Student: How does an antibody grip a surface where greasy side chains sit among charges of both signs? That is the problem posed by this site on virion protein 6 of Enterococcus phage phiEF24C.

The target sequence is: MNYPKREKVVEVSLASGTYSVFPRRLGVTTNDAMSIVNGAMKGAELPMIPVHKLADRDSELTYVNAFQIQTATENIVDVPERITSLYTKPEDETPEDEEVRLGTINNYFSLR

The starting antibody Fv is: VH: EVQLVQSGAEVKKPGSSVKVSCKASGYTRSWYFIHWVRQAPGQGLEWIGEIFFLTGSKKYNQKFKDRATLTVDKSTSTAYMELSSLRSEDTAVYYCARSELLLEGKPFGVWGQGTLVTVSS VL: DIQMTQSPSSVSASVGDRVTITCKASQSVSDFLAWYQQKPGKSPKLLIYKAGTLQSGVPSRFSDSGSGTDFTLTISSLQPEDFATYFCQQSYYLPFTFGGGTKVEIK

The two are predicted to dock like this:
Amino acid sequence: MNYPKREKVVEVSLASGTYSVFPRRLGVTTNDAMSIVNGAMKGAELPMIPVHKLADRDSELTYVNAFQIQTATENIVDVPERITSLYTKPEDETPEDEEVRLGTINNYFSLR
Amino acid sequence: EVQLVQSGAEVKKPGSSVKVSCKASGYTRSWYFIHWVRQAPGQGLEWIGEIFFLTGSKKYNQKFKDRATLTVDKSTSTAYMELSSLRSEDTAVYYCARSELLLEGKPFGVWGQGTLVTVSS
Amino acid sequence: DIQMTQSPSSVSASVGDRVTITCKASQSVSDFLAWYQQKPGKSPKLLIYKAGTLQSGVPSRFSDSGSGTDFTLTISSLQPEDFATYFCQQSYYLPFTFGGGTKVEIK
Repeated sequence: MNYPKREKVVEVSLASGTYSVFPRRLGVTTNDAMSIVNGAMKGAELPMIPVHKLADRDSELTYVNAFQIQTATENIVDVPERITSLYTKPEDETPEDEEVRLGTINNYFSLR
Repeated sequence: EVQLVQSGAEVKKPGSSVKVSCKASGYTRSWYFIHWVRQAPGQGLEWIGEIFFLTGSKKYNQKFKDRATLTVDKSTSTAYMELSSLRSEDTAVYYCARSELLLEGKPFGVWGQGTLVTVSS
Repeated sequence: DIQMTQSPSSVSASVGDRVTITCKASQSVSDFLAWYQQKPGKSPKLLIYKAGTLQSGVPSRFSDSGSGTDFTLTISSLQPEDFATYFCQQSYYLPFTFGGGTKVEIK
């Protein structure tokens, strides 16, 4: 199975820094994530958006005020090394360890 | 609180189509999914698909992808499920259910009352 | 598709009994498991989601345990209103799939 080495995010820029919205974390497409962010910036929903400071969907969530977002753009980030390192099957791997390794990869890319 | 109200029962002939509506009432936000689930008489539950209410973006159970069409009408807060090429085995109660975008695991926290669709040969 | 196998298919019990229902997934679904209650002629009702999170308004006599492939719903002291059919559901892989149900009946 060819696993991706990069993934699409919605990158939001604030005066405090640049943050990533991960569409797969939300169970939506990248276009849906853009629509969520744009809607929040226009006051259509609650203005607090869950984002990540690091380009890693399992990294710490924080919430940003959508009215403070200066730009929102589609971007591509690297999949973290802790995941990409699992793409290579270890020698002498047991069936149980293989299930854990593949399960970890699949959990990271889960469509939930 | 949010309620989902579905359209009434329908009797259909094989080969025809049915369109079931699901109207949200009460306080509603747009960051939610509407799921469609059916239950044949005396049977378990079968997920048909979901639609993201904000954008109309949809995902289908592959079993239904060629026959099911999910849509939303934001102006009336209503979701629709259309199933075509009906067969007798499509006789079931069809439910809509809502999950919140921000609740992990997409739990179906609110359900419509169900719509009985009978396909008689 | 992930097959969800519930057991038993039915159980006869008395008010006050402890009832345990199991649900086994054909592959790991992590903790993305929900439990629903359905009474005859009614819609399902969410009891528990994300394996262990009790839905608001659900009595504390309902609990679950497990992760990965093996999950258990427990009703610690069965009440008259608990006679119903119970379904597990995984939300880790598409399509979302349900267990076949467990009917809890009066003995």

Tutor: It has to cover the nonpolar parts while leaving polar groups a partner or access to water. Every structure and binding outcome here is computed, not measured. Residues are numbered sequentially along each chain, not by an antibody scheme.

Student: Is complex formation favoured or disfavoured by heavy-chain L54F?

Tutor: Slightly favoured, in the prediction. Leucine and phenylalanine at this CDR-H2 position both rest on the target's helical Ser35 and Ile36, and the broader ring may cover them a little better. This mutant becomes the parent sequence.

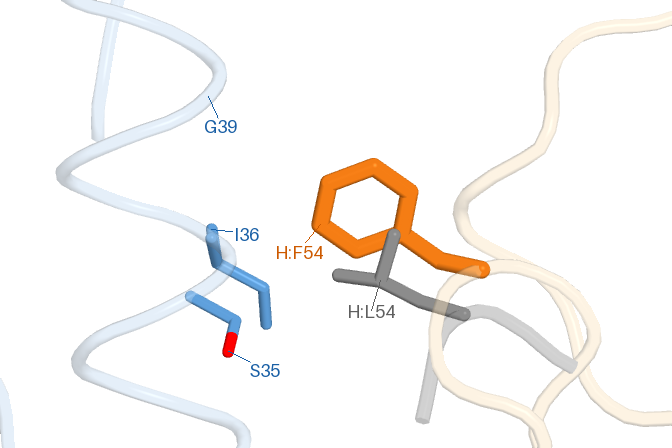
Heavy-chain L54F, with the old side chain in gray, the new in orange, and target Ser35, Ile36 and Gly39 in blue. Each close-up shows one of several predicted models, with close polar atoms joined by dashes; some don't hold up in repeat predictions, and the text doesn't count them.

Student: Compare heavy-chain L103I with the parent sequence: which binds more tightly?

Tutor: Neither; they are predicted to be equivalent. Neither isomer keeps a steady hold on the target from this CDR-H3 position, so moving the branch probably matters little. Leucine stays.

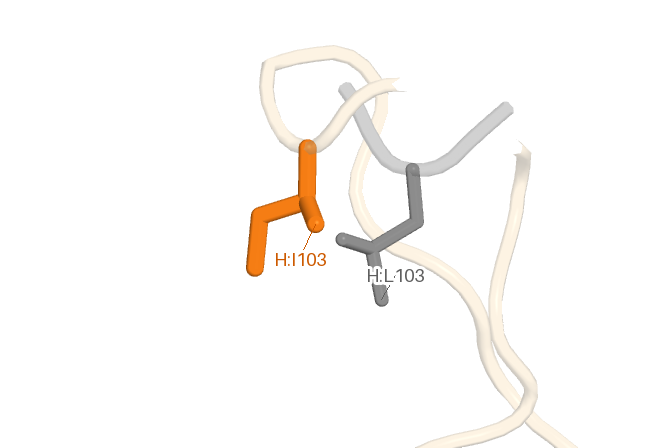
Heavy-chain L103I, with no target residue near enough to draw.

Student: Does heavy-chain W31Y with light-chain Y92L favour or disfavour binding?

Tutor: It does neither, as modelled. In CDR-H1, Trp31 lies against target Ile36, Ala40 and Glu45, whereas tyrosine touches Ile36 and Leu46 and hydrogen-bonds to the Ile36 backbone. In CDR-L3, leucine preserves Tyr92's contact with target Ser110. Neither change is kept.

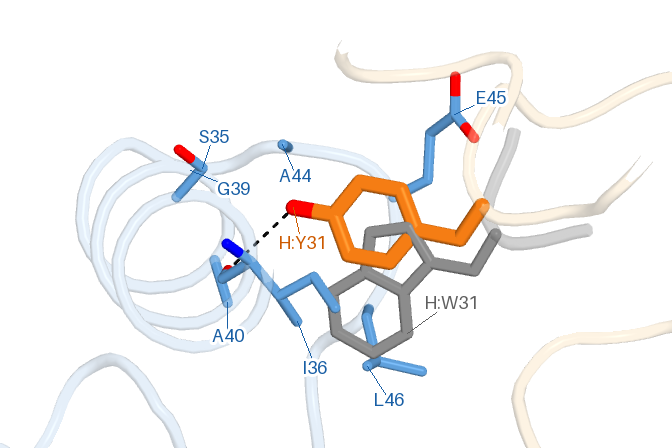
Heavy-chain W31Y near target Ile36, Ala40, Glu45 and Leu46.

Student: Is binding gained or reduced with heavy-chain W31Y alone?

Tutor: Neither; predicted binding is unchanged. Tyrosine again meets target Ile36 and Leu46, now bonding to the backbones of Ile36 and Ala44. These polar contacts may compensate for the smaller ring. Tryptophan remains.

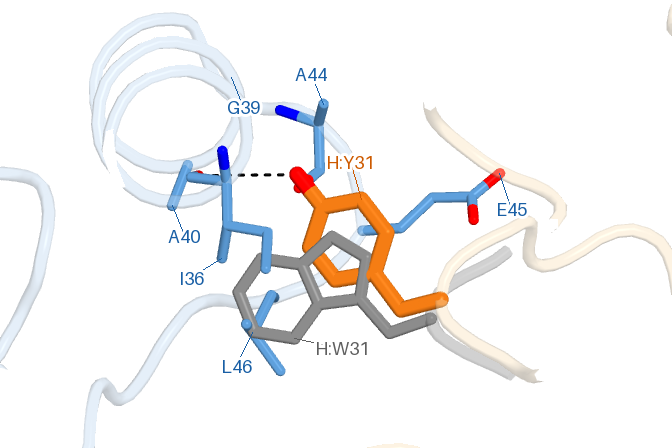
Heavy-chain W31Y beside target Ile36, Ala44 and Leu46.

Student: Is complex formation favoured or disfavoured by heavy-chain S30H/W31F?

Tutor: Neither; it is computed to be unaffected. Histidine retains Ser30's backbone hydrogen bond to target Glu45 but loses the side-chain one. Phenylalanine keeps target Ile36 and Glu45, exchanges Ala40 for Pro47, and adds a backbone bond to Glu45. The trades seem to balance, and the parent sequence stands.

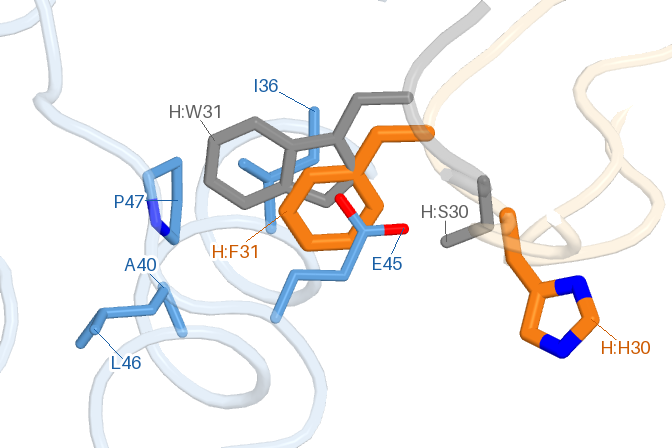
Heavy-chain S30H/W31F with target Ile36, Glu45 and Pro47.

Student: Which binds more tightly, light-chain S91E or the parent sequence?

Tutor: They look equivalent in the prediction. Ser91 in CDR-L3 only grazes target Arg112, and glutamate finds no lasting partner. An opposite charge nearby does not guarantee a salt bridge. Serine stays.

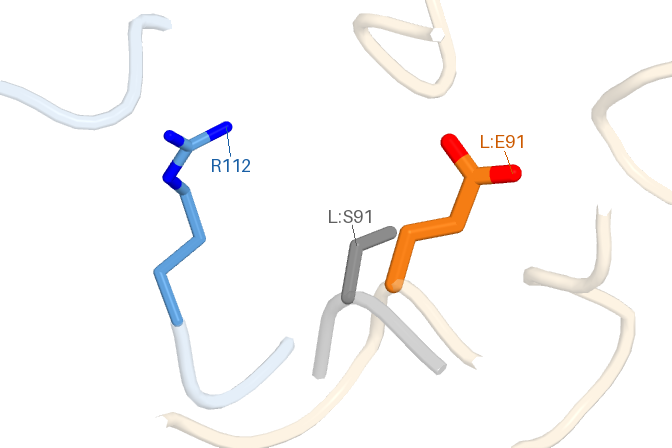
Light-chain S91E near target Arg112.

Student: Comment on whether heavy-chain E104Y favours or disfavours binding.

Tutor: It disfavours predicted binding and is dropped. Glu104 in CDR-H3 forms a salt bridge with target Arg25, which neutral tyrosine cannot replace. That is a plausible cause, but the mutant cannot be placed reliably on the target, so its contacts are unknown.

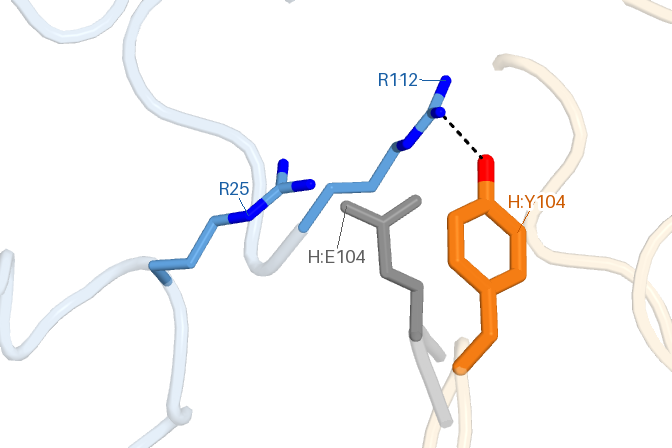
Heavy-chain E104Y with target Arg25 and Arg112.

Student: Is binding gained or reduced with light-chain S91T?

Tutor: Neither, by the computation. Serine brushes target Arg112 and threonine brushes Leu111, so the extra methyl group seems to find little to hold. The parent sequence is retained.

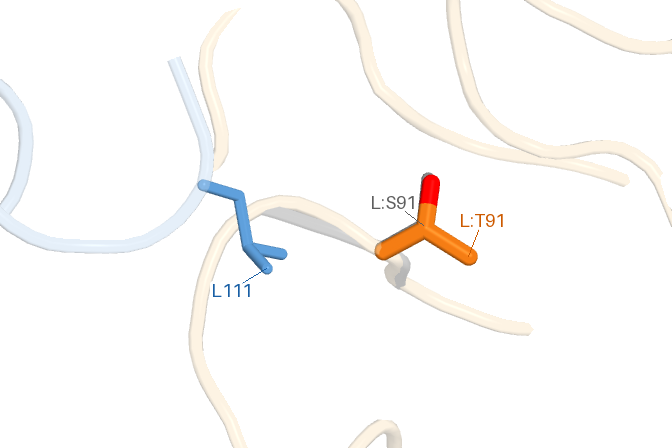
Light-chain S91T near target Leu111, with the old binder laid onto the new pose.

Student: Is complex formation favoured or disfavoured by heavy-chain R29Y?

Tutor: Neither, as predicted. Arg29 in CDR-H1 lies along target Glu45 and Leu46, while tyrosine keeps only Leu46. The positive charge appears dispensable in this setting, but with nothing gained, arginine stays.

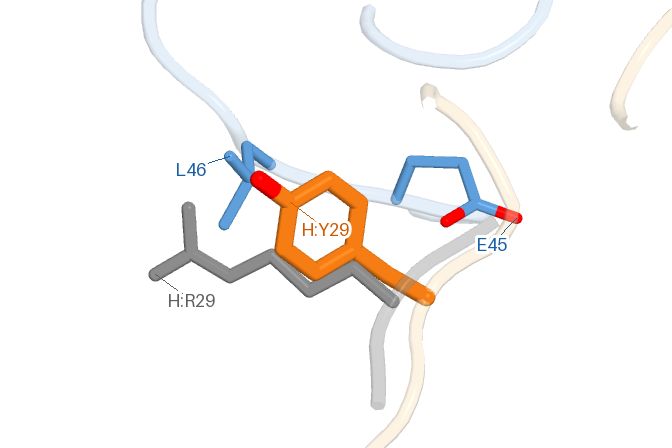
Heavy-chain R29Y beside target Glu45 and Leu46.

Student: Compare heavy-chain G105P plus light-chain F96Y with the parent sequence: which binds more tightly?

Tutor: The mutant is predicted to, and both changes are carried forward. Neither position steadily touches the target, before or after. Hydrogen bonds appear elsewhere: heavy-chain Lys59 and Lys106 reach the backbones of target Arg112 and Leu26, respectively, and light-chain Tyr93 reaches target Asn106. Proline may stiffen CDR-H3, or the added hydroxyl may adjust CDR-L3, but their contributions cannot be separated.

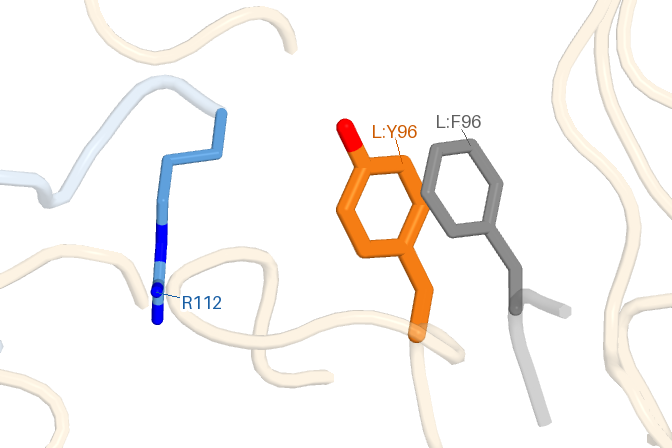
Light-chain F96Y with target Arg112.

Student: Does heavy-chain E104Y with light-chain S30L favour or disfavour binding?

Tutor: It strongly disfavours modelled binding, and is set aside. In the parent sequence, heavy-chain Glu104 pairs with target Arg25, while light-chain Ser30 hardly reaches target Asn107. The mutant has no dependable bound arrangement. E104Y already hurts alone, making it the likelier cause, though leucine may contribute.

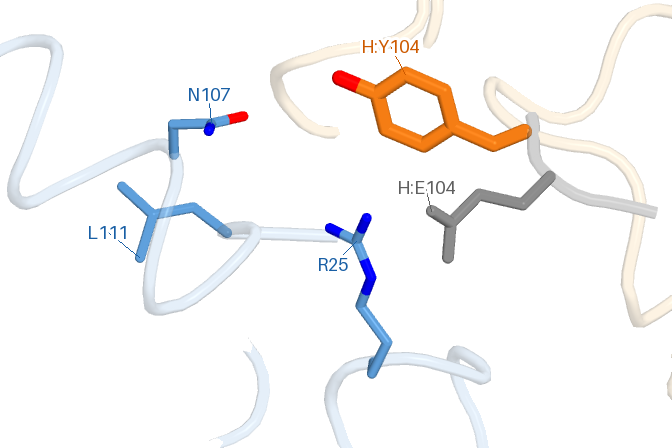
Heavy-chain E104Y with target Arg25, Asn107 and Leu111.

Student: Is binding gained or reduced with light-chain Y92T?

Tutor: Greatly reduced, in the prediction. Tyr92 now lies against target Asn106, Asn107 and Ser110, hydrogen-bonding to both asparagine backbones and the Asn107 side chain. Threonine only skims that region. Since leucine is tolerated in the earlier double mutant, reach and bulk may matter more than the ring itself. Tyrosine stays.

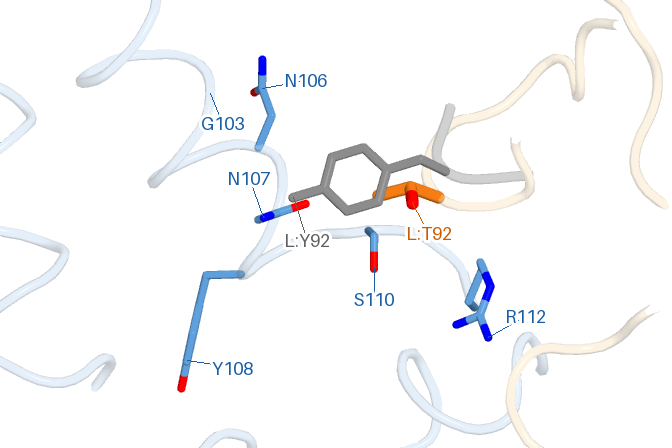
Light-chain Y92T beside target Asn106, Asn107 and Ser110.

Student: Is complex formation favoured or disfavoured by heavy-chain L102F?

Tutor: Slightly favoured, as computed. Leu102 in CDR-H3 touches target Pro50, and phenylalanine extends that contact to Leu26 and Ile49. The larger nonpolar side chain probably fills this hydrophobic patch more fully. The change joins the parent sequence.

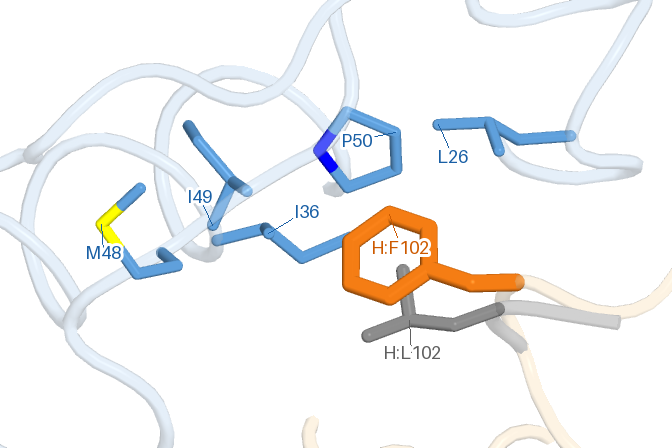
Heavy-chain L102F among target Leu26, Ile49 and Pro50.

Student: Which binds more tightly, light-chain F32Y or the parent sequence?

Tutor: Neither is expected to have the edge. Phe32 in CDR-L1 has no stable target contact here, and tyrosine just reaches target Ser110. The salt bridge from heavy-chain Glu104 to target Arg25 disappears without an evident penalty, a caution against relying on any single modelled contact. Phenylalanine remains.

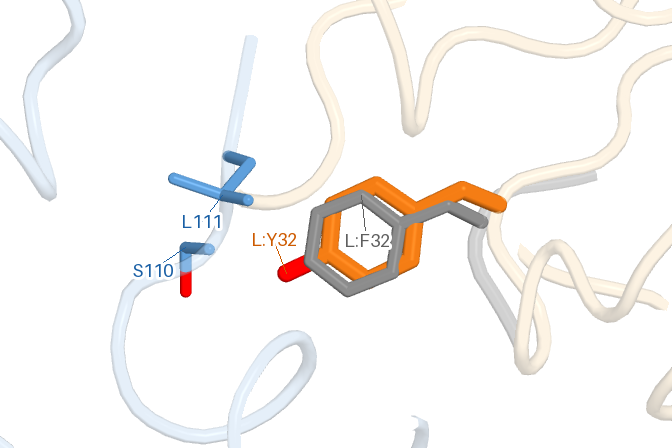
Light-chain F32Y near target Ser110 and Leu111.

Student: Comment on whether heavy-chain E104G with light-chain Y92R favours or disfavours binding.

Tutor: It heavily disfavours predicted binding, so neither change is kept. Glycine gives up the packing and salt bridge with target Arg25. Arginine preserves tyrosine's hydrogen bonds to target Asn107 and adds one to Ser110. That points toward the missing glutamate, or a looser loop, although neither change is tested alone.

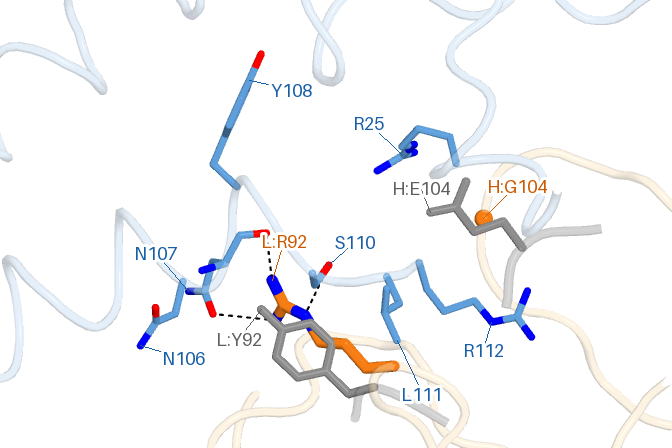
Heavy-chain E104G and light-chain Y92R with target Arg25, Asn107 and Ser110.

Student: Is binding gained or reduced with heavy-chain F54H/S57R?

Tutor: Sharply reduced, as modelled. In the parent sequence, Phe54 covers target Ser35 and Ile36, and Ser57 hydrogen-bonds to target Asp32. Histidine is more polar, and arginine may be awkward to fit despite its complementary charge. With no trustworthy placement for the mutant, both ideas are guesses. The pair is discarded.

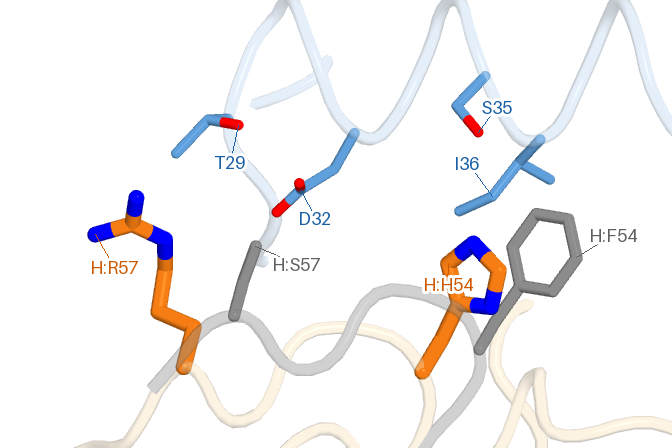
Heavy-chain F54H/S57R with target Asp32, Ser35 and Ile36.

Student: Is complex formation favoured or disfavoured by heavy-chain S30N/W31V?

Tutor: Strongly disfavoured, in the prediction. Ser30 bonds to target Glu45, and Trp31 now spans target Ile36, Ala40, Glu45, Leu46 and Ile49. Valine is probably too small to do what the aromatic residues do here, but the mutant's position is uncertain and asparagine may share the blame. The parent sequence stands.

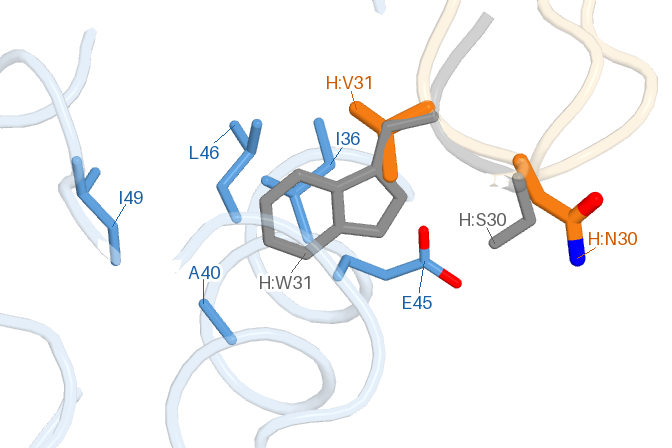
Heavy-chain S30N/W31V near target Ile36, Ala40, Glu45 and Ile49.

Student: Compare heavy-chain R29Y/W31Y with the parent sequence: which binds more tightly?

Tutor: The parent sequence, by a wide predicted margin, so it stays. Tyr29 trades target Leu46 for Ala44 and bonds to the Glu45 backbone. Tyr31 bonds to the backbones of target Ile36 and Ala40 but packs only against Ile36, and heavy-chain Ser30 loses its bonds to target Glu45. Each change is neutral alone in an earlier parent sequence, so either they interfere, perhaps by both leaving Leu46, or the intervening changes make this loop less tolerant.

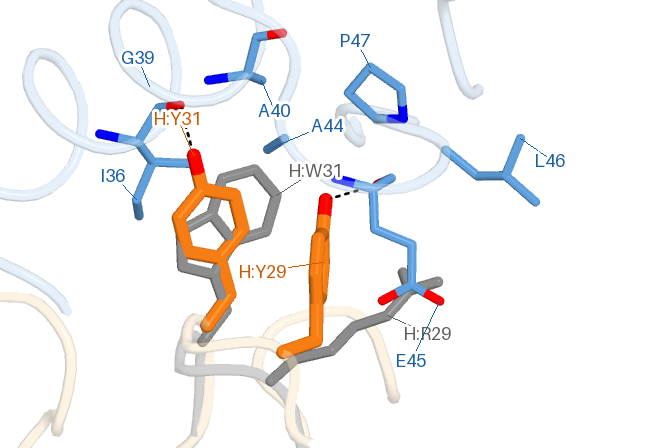
Heavy-chain R29Y/W31Y with target Ile36, Ala44, Glu45 and Leu46.

Student: Does heavy-chain S57Y favour or disfavour binding?

Tutor: It does neither, as computed. Serine's hydrogen bond to target Asp32 gives way to ring packing against Val28 and Thr29, apparently an even exchange. Serine is retained.

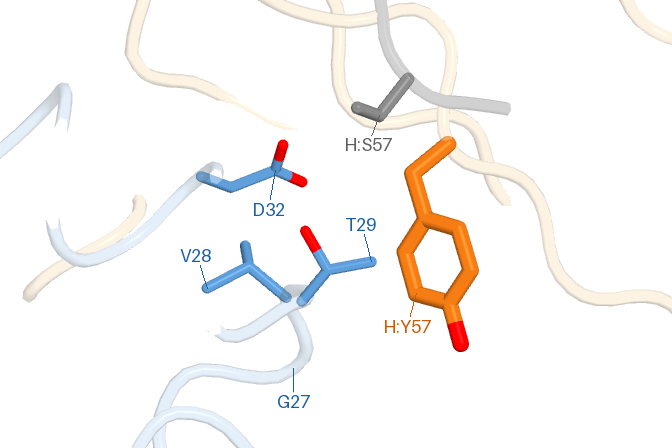
Heavy-chain S57Y beside target Val28, Thr29 and Asp32.

Student: Which design comes out best overall?

Tutor: The one with heavy-chain L54F/L102F/G105P and light-chain F96Y. It is predicted to bind far better than the start, with moderate confidence in its modelled interface.

Its sequence is: VH: EVQLVQSGAEVKKPGSSVKVSCKASGYTRSWYFIHWVRQAPGQGLEWIGEIFFFTGSKKYNQKFKDRATLTVDKSTSTAYMELSSLRSEDTAVYYCARSELFLEPKPFGVWGQGTLVTVSS VL: DIQMTQSPSSVSASVGDRVTITCKASQSVSDFLAWYQQKPGKSPKLLIYKAGTLQSGVPSRFSDSGSGTDFTLTISSLQPEDFATYFCQQSYYLPYTFGGGTKVEIK

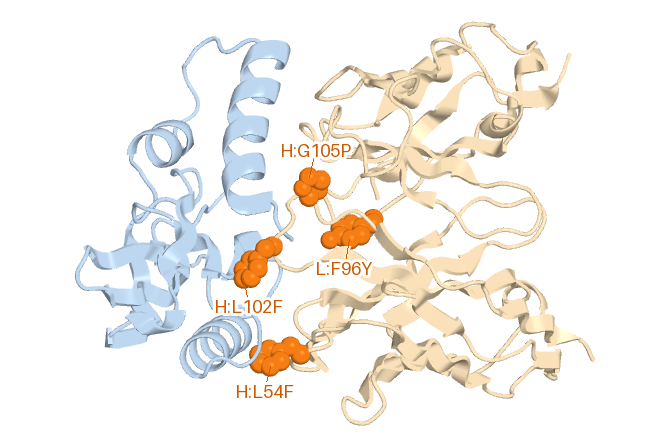
The whole final complex, with the target in pale blue, the binder in pale orange, and side chains that differ from the start as orange spheres.

Student: What does this target want from a binder?

Tutor: The predictions favour broad nonpolar side chains over the target's Leu26, Ile36, Leu46, Ile49 and Pro50. Heavy-chain Trp31, Phe54 and Phe102 supply them, alongside the unvaried Phe52 and Leu101. Around that patch they favour an acid at heavy-chain 104 for target Arg25, and a sizeable residue such as tyrosine at light-chain 92 against target Asn107. Small hydroxyl side chains meet the target's acids, heavy-chain Ser30 at Glu45 and Thr55 and Ser57 at Asp32, though both serines can be replaced in some mutants. Heavy-chain Pro105 and light-chain Tyr96 help as a pair, seemingly indirectly.

The predictions argue against removing that acid, shrinking light-chain 92 to threonine, or making the heavy-chain pairs S30N/W31V, F54H/S57R and R29Y/W31Y. They also warn against assuming that changes tolerated separately stay harmless when combined in a new parent sequence.